# An antibody Fv against a Eubacteriales acyl carrier protein

The target is an acyl carrier protein from Eubacteriales.

Target sequence: MILQKVIRLLSDELGVDEANIGSSMSLEDLGVDEMAMDNLVMALESEYGLEVSPEQTDRFETVEDVASFVEDNLE

Starting Fv: VH: EVKLVESGGGLVKPGGSLKLSCAASGFTVSSAYMSWIRQTPEKRLEWVATIRKGGSRTYYPDSVKGRFTISKDNARNTLYLQMSSLRSGDTALYYCTRLDVLIRGFDVWGQGTTVTVSS VL: DVLMTQTPLSLPVSLGDQASISCRSSQSLHESFGYTYLEWYLQKPGQSPKLLIYKVSNRASGVPDRFSGSGSGTDFTLKISRVEAEDLGVYYCFQSTQLLMTFGSGTKLEIK

A model of the two together, with the target as the first chain:
Amino acid sequence: MILQKVIRLLSDELGVDEANIGSSMSLEDLGVDEMAMDNLVMALESEYGLEVSPEQTDRFETVEDVASFVEDNLE
Amino acid sequence: EVKLVESGGGLVKPGGSLKLSCAASGFTVSSAYMSWIRQTPEKRLEWVATIRKGGSRTYYPDSVKGRFTISKDNARNTLYLQMSSLRSGDTALYYCTRLDVLIRGFDVWGQGTTVTVSS
Amino acid sequence: DVLMTQTPLSLPVSLGDQASISCRSSQSLHESFGYTYLEWYLQKPGQSPKLLIYKVSNRASGVPDRFSGSGSGTDFTLKISRVEAEDLGVYYCFQSTQLLMTFGSGTKLEIK
């Protein structure tokens, strides 16, 4: 499931327990800075074969925004 | 054939500046993560810069941050490394590389261009 | 920053020997989607480095199956089952788990 994979990726990047990452949590409140966002994007591009534009990353506000983006682009 | 060719190396005094170029063929630099890797006289390999596909973000280790700038010219299919405030510790063979994001490894390397920082 | 320490620094072998090269990271390497981004590169004399192994154990295109990688956490190993003359050179491990990437110190594989 995409959401669970995104939560695991954030847990690994930020050092935060997966149990403490909720789908509606703000990425900024979780401590995702520019470096963490770039690592996240590189991981998504690698795992799913995607290309993620700056305009698309600007729309990532919550954990579920990221998961929804990935789901929408896997077709 | 995928190929990277570096140029612009030379002898420079400490505190000086130098701009390296890397001409790419067989692929477009605009669609790839590109990096500079250097090899010191002691044969250590050091990552020095990475630029994203679209050029929107650049990344550097602390050892060169603020002194080196990676950039690219998509129209010329060319990667650059602008170096300033050079130190003797920057003496190295500088490789242009492509980072394959699917494997997160450097799959294409140029032959390198030598930078010597000496009084 | 993650320090990558290789042992041995020099590994003299006879052709046909097995060879084993160790790489240790100063901290457990960060996983991404269940992958550890640990690579091995070979630099043959007079050549640029070339990718041998990615994601710990996957051989790059054209790399013979006598090369194998393994490991997890902080300890990683490259093995060569039967060394051939074309295998001589300097081997580097590399971590690319984050965009702040680091190489190991290098291991020179050479003839006794």

All structures and binding effects described here are computed predictions, and none has been measured.

## Around the target's E34 to Y48 helix

The H:Y33->H/H:R57->H candidate's predicted grip is looser than that of the starting Fv, our initial baseline. (H: and L: mark the binder's heavy and light chains, target residues have no prefix, and each chain is numbered sequentially.) In the baseline, H:R57 in CDR-H2 forms a salt bridge with D38, while H:Y33 in CDR-H1 grazes M42 and E45. Histidine, shorter and mostly neutral, is probably a poor replacement for that arginine, but the candidate has no reliable pose to check.

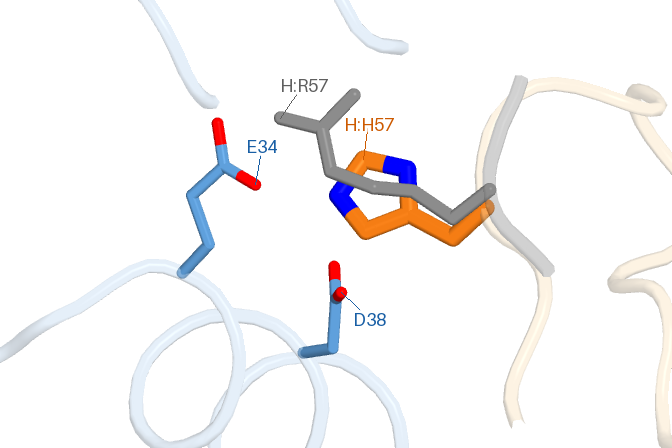
H:R57->H overlaid on the baseline pose near E34 and D38, with the old side chain gray, the new one orange and target residues blue. Dashes in these pictures mark polar contacts in a single prediction; the discussion ignores those that don't recur across predictions.

Once H:R52->Y/L:S32->D/L:F33->Y/L:Y37->V is made, the binder is expected to grip more loosely. Its placement is uncertain, but the chemistry suggests reasons. Tyrosine cannot reproduce the salt bridge from H:R52 to D38. In CDR-L1, the aspartate brings negative charge near D12, L:F33 gains a hydroxyl among L9, A43 and L44, and L:Y37 loses the ring that skimmed S46.

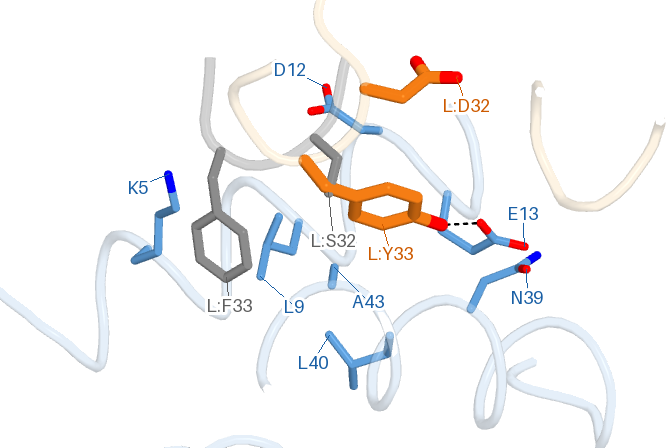
L:F33->Y and L:S32->D with target residues K5, L9, D12, E13, N39, L40 and A43.

Incorporating H:V101->P/H:L102->K in CDR-H3 is predicted to reduce affinity. The H:V101 backbone hydrogen-bonds to S46, and H:L102 rests against the same serine. No convincing pose emerges afterwards. Proline restricts the backbone and removes its amide hydrogen, so it may distort the loop, though the lysine could also be responsible.

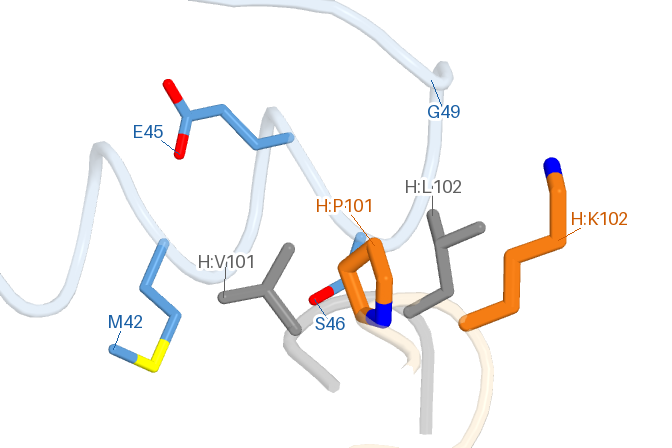
H:V101->P and H:L102->K with target residues M42, E45, S46 and G49.

With H:K53->H/H:R104->Q engineered in, the Fv is modelled as a far tighter partner and becomes the baseline. H:K53 in CDR-H2 simply lay against E51, whereas the histidine also packs against E45 and hydrogen-bonds to it. H:Q104 in CDR-H3 keeps the contact with M42 but gives up A43. In CDR-L3, L:Q98 gains hydrogen bonds to E13, while L:L99 loses its backbone bond to N39. The new hold on E45 is a plausible source of the gain, although neither substitution is tested alone.

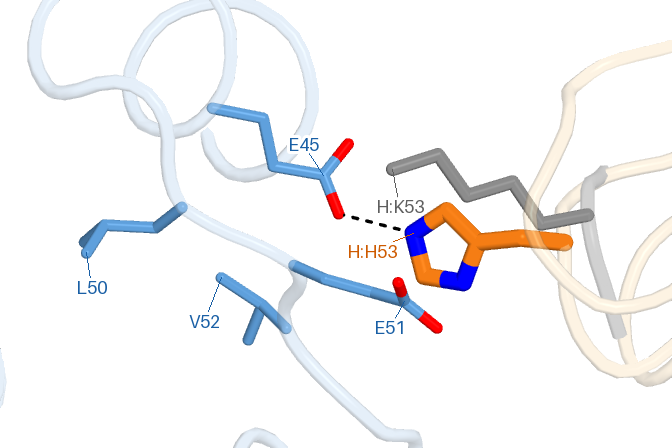
H:K53->H with target residues E45, L50, E51 and V52.

## The light-chain loops and the surroundings of M42

L:F33->Y/L:L100->A gives a much worse predicted binder, with no dependable pose. L:L100 has no consistent target contact in the baseline, but L:F33 nestles among K5, L9, A43 and E47. Both candidates with tyrosine here have lost ground, which suggests that this partly hydrophobic site accommodates a hydroxyl poorly. Each carried other substitutions, however.

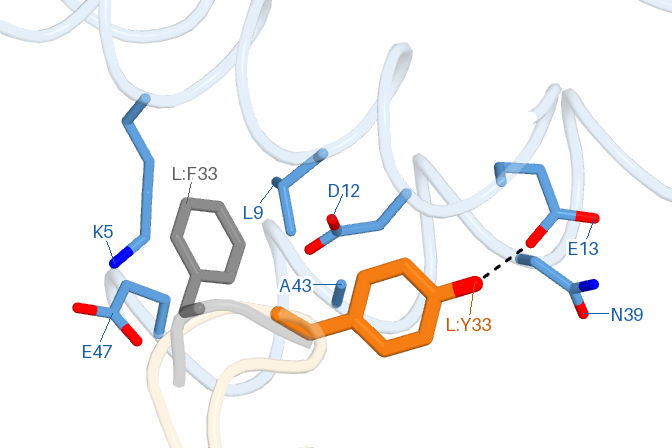
L:F33->Y with target residues K5, L9, D12, E13, N39, A43 and E47.

The H:Y33->R/L:H30->K candidate's computed grip is far looser than before. In this baseline H:Y33 covers M42 and hydrogen-bonds to E45, and L:H30 leans on E13. Extra positive charge looks attractive on such an acidic target, yet the complex cannot be placed with confidence. Arginine may be unable to match the fit of an aromatic ring against methionine.

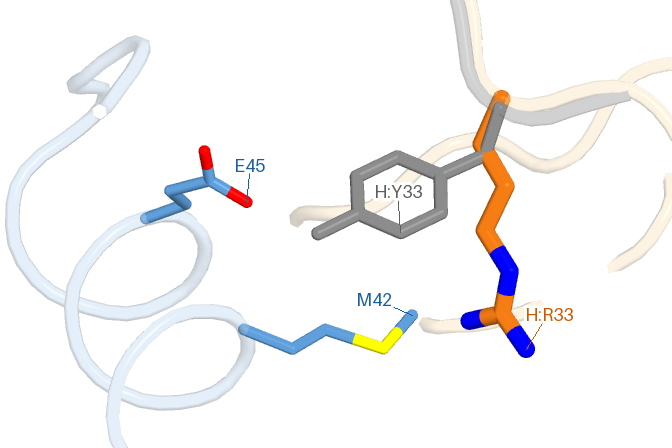
H:Y33->R overlaid on the baseline pose, with target residues M42 and E45.

Once H:Q104->R/L:S96->F is made, the binder is predicted to grip more tightly, and both substitutions carry forward. L:S96 in CDR-L3 made no lasting contact, but phenylalanine reaches M42, whose polarizable sulfur suits an aromatic neighbour. The restored H:R104 stays on M42 and hydrogen-bonds to S46. The L:L99 backbone bond to N39 returns, although H:L99 leaves M42, and H:V101 and H:L102 shed contacts with S46.

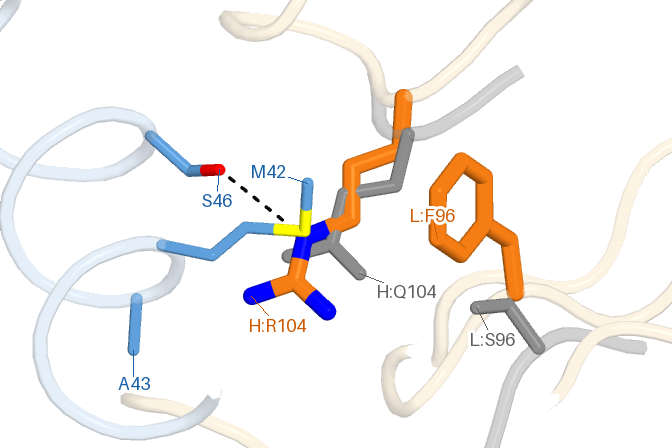
H:Q104->R and L:S96->F with target residues M42, A43 and S46.

Incorporating H:Y59->F/H:R104->Q lowers the predicted affinity. Without its hydroxyl, H:F59 in CDR-H2 still touches D38 but cannot hydrogen-bond to it, and the M35 contact also goes. H:Q104 leaves M42 and merely rests against S46. New contacts elsewhere, including H:L99 on M42, apparently do not compensate. The same glutamine was part of an earlier large gain, so it either depends on context or was a passenger then.

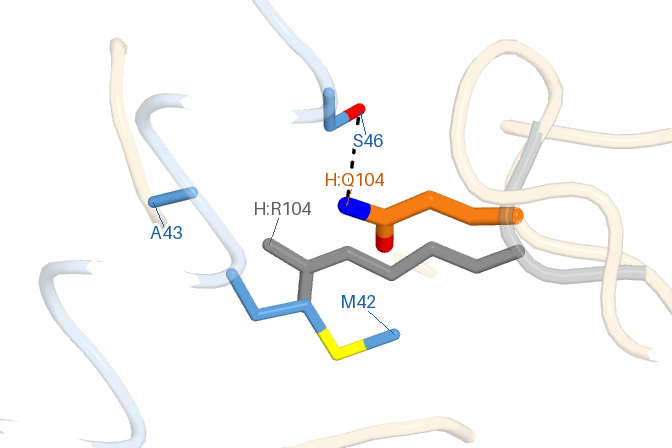
H:R104->Q with target residues M42, A43 and S46.

## The acidic side chains and their aromatic neighbours

With H:V29->I/H:T58->Q/L:E31->K/L:L38->F built in, the Fv is a tighter partner in the prediction and takes over as the baseline. Of these positions, only L:31 meets the target. Its glutamate barely reached D12, whereas lysine lies along D12 and forms a salt bridge with E13. Neighbouring L:S32 engages R8 and D12, and H:R52 switches its salt bridge from D38 to E45. Charge reversal beside an acidic patch is the simplest explanation, though the other substitutions could act indirectly.

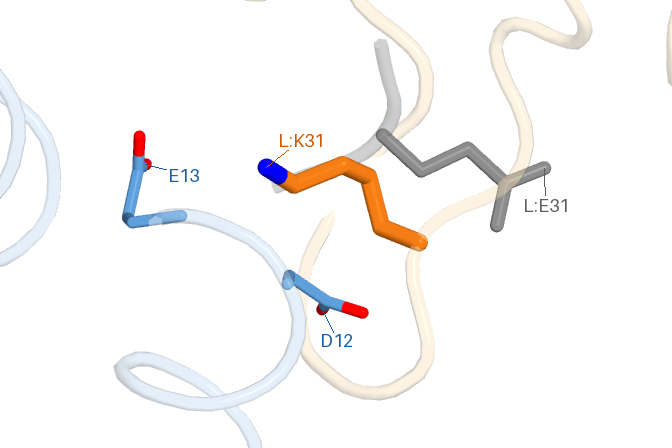
L:E31->K with target residues D12 and E13.

H:Y33->N/L:Y37->G makes a much worse binder by computation, and no pose is well defined. Each baseline tyrosine combines packing with a hydrogen bond to glutamate: H:Y33 at M42 and E45, and L:Y37 at E47. Asparagine is probably too short to do both jobs, and glycine has no side chain to offer.

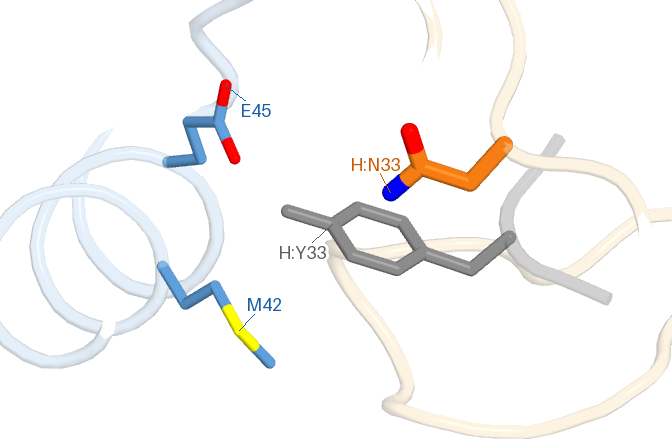
H:Y33->N with target residues M42 and E45.

The H:Y33->W/L:F96->L candidate's modelled grip is far looser than the baseline's. Tryptophan preserves the M42 packing and the E45 hydrogen bond, but L:L96 only brushes M42. H:R52 loses its bridge to E45, and L:S32 loses contacts with R8 and D12. Thinner packing around the methionine, or a shift caused by the bulkier indole, could account for this.

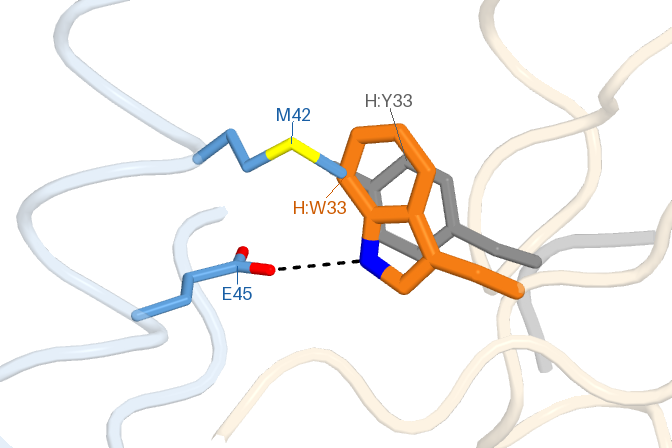
H:Y33->W with target residues M42 and E45.

Once H:R57->Y/H:Y59->K/L:F33->E/L:Y37->N is made, the binder is expected to hold on far more loosely. No trustworthy pose remains. Losing H:R57 removes the charge that pairs with E34 and D38, and the rings against D38 and E47 go too. At L:33, a carboxylate replaces a ring lying near L9, D12 and E47, where it would probably be both poorly solvated and repelled.

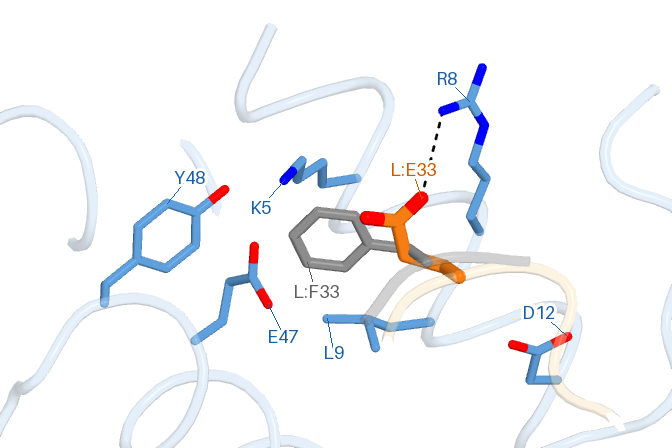
L:F33->E with target residues K5, R8, L9, D12, E47 and Y48.

Incorporating H:H53->N/H:R57->K/L:F96->T/L:Q98->H sharply reduces predicted affinity. Lysine keeps the salt bridges to E34 and D38, so the cause more likely lies elsewhere. H:N53 hydrogen-bonds to E51 instead of E45, L:T96 falls short of M42, and L:H98 loses the E13 bond and scarcely meets N39. Again, contacts with M42 and E45 are among the casualties.

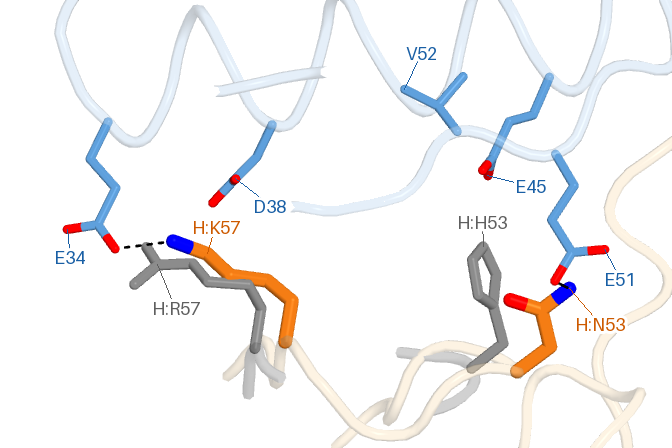
H:R57->K and H:H53->N with target residues E34, D38, E45, E51 and V52.

## CDR-L1 and the target's first helix

With H:L102->H/L:F33->G/L:Y35->V/L:L99->M introduced, the Fv is computed to be a far looser partner. L:F33 spanned from K5, R8 and L9 across to E47 and Y48, while glycine hardly reaches R8. Both L:V35 and the unchanged L:Y37 come away from E47. L:M99 retains M42 and the backbone bond to N39, but not M35 or D38. H:H102 turns a glancing contact into a hydrogen bond with the S46 backbone, seemingly too little to offset the losses.

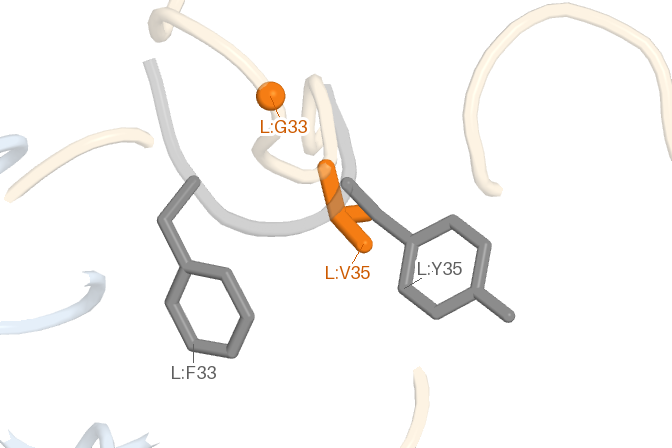
L:F33->G and L:Y35->V, with the baseline binder overlaid on the new pose and no target residue near enough to draw.

H:Y33->L/L:K31->N yields a much worse predicted binder, whose position on the target is unresolved. Leucine might still cover M42 but cannot hydrogen-bond to E45, and neutral asparagine cannot replace the lysine's salt bridge to E13. Either loss could matter.

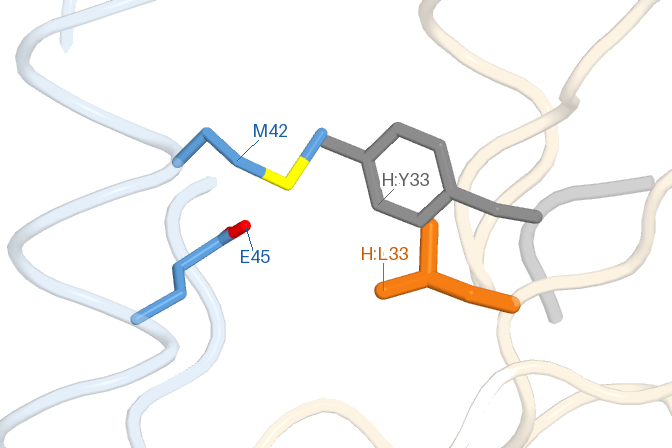
H:Y33->L with target residues M42 and E45.

The L:F33->L/L:Y37->R candidate's expected grip is far looser than before. Leucine keeps the hydrophobicity of L:F33, and arginine could in principle pair with E47 in place of the tyrosine's hydrogen bond. With no credible pose, the contacts cannot settle the cause, but ring shape may matter as well as polarity here.

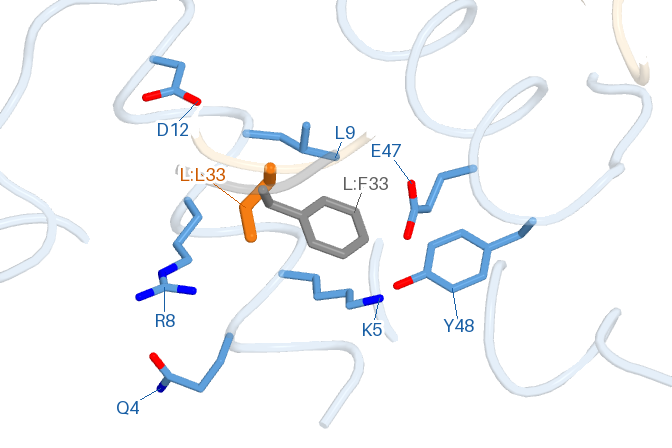
L:F33->L with target residues Q4, K5, R8, L9, D12, E47 and Y48.

## The whole interface

The best design is the baseline established by the ninth candidate, predicted to bind far better than the starting Fv and with a confidently modelled interface. It carries H:V29->I/H:K53->H/H:T58->Q/L:E31->K/L:L38->F/L:S96->F.

Final Fv: VH: EVKLVESGGGLVKPGGSLKLSCAASGFTISSAYMSWIRQTPEKRLEWVATIRHGGSRQYYPDSVKGRFTISKDNARNTLYLQMSSLRSGDTALYYCTRLDVLIRGFDVWGQGTTVTVSS VL: DVLMTQTPLSLPVSLGDQASISCRSSQSLHKSFGYTYFEWYLQKPGQSPKLLIYKVSNRASGVPDRFSGSGSGTDFTLKISRVEAEDLGVYYCFQFTQLLMTFGSGTKLEIK

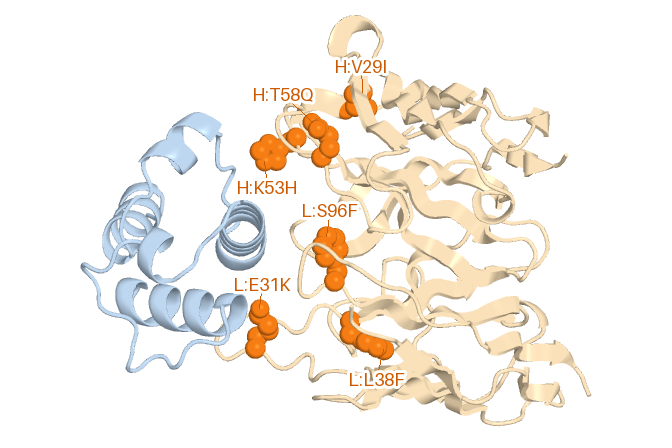
The final complex, with the target pale blue, the binder pale orange and side chains that differ from the start as orange spheres.

The predictions favor a binder that encloses M42, here with aromatic rings at H:33 and L:96, supported by H:V101, H:R104 and L:L99. They also favor phenylalanine at L:33, spanning from the first helix to E47 and Y48.

Around these anchors, they favor well-placed partners for the target's carboxylates. Positive side chains serve at L:31 for E13, H:57 for E34 and D38, and H:52 for E45. Hydrogen bonds come from H:H53 and H:Y33 to E45, L:Y37 to E47, and L:Q98 to E13, while H:Y59 lies against D38.

The changes to avoid appear to be shrinking the aromatic contacts, adding polarity at L:33, placing acids near D12 and E13, and putting proline at H:101. Since every candidate combined substitutions, these preferences remain inferences. Even on this acidic target, the predictions favor added positive charge only where the packing rings are kept.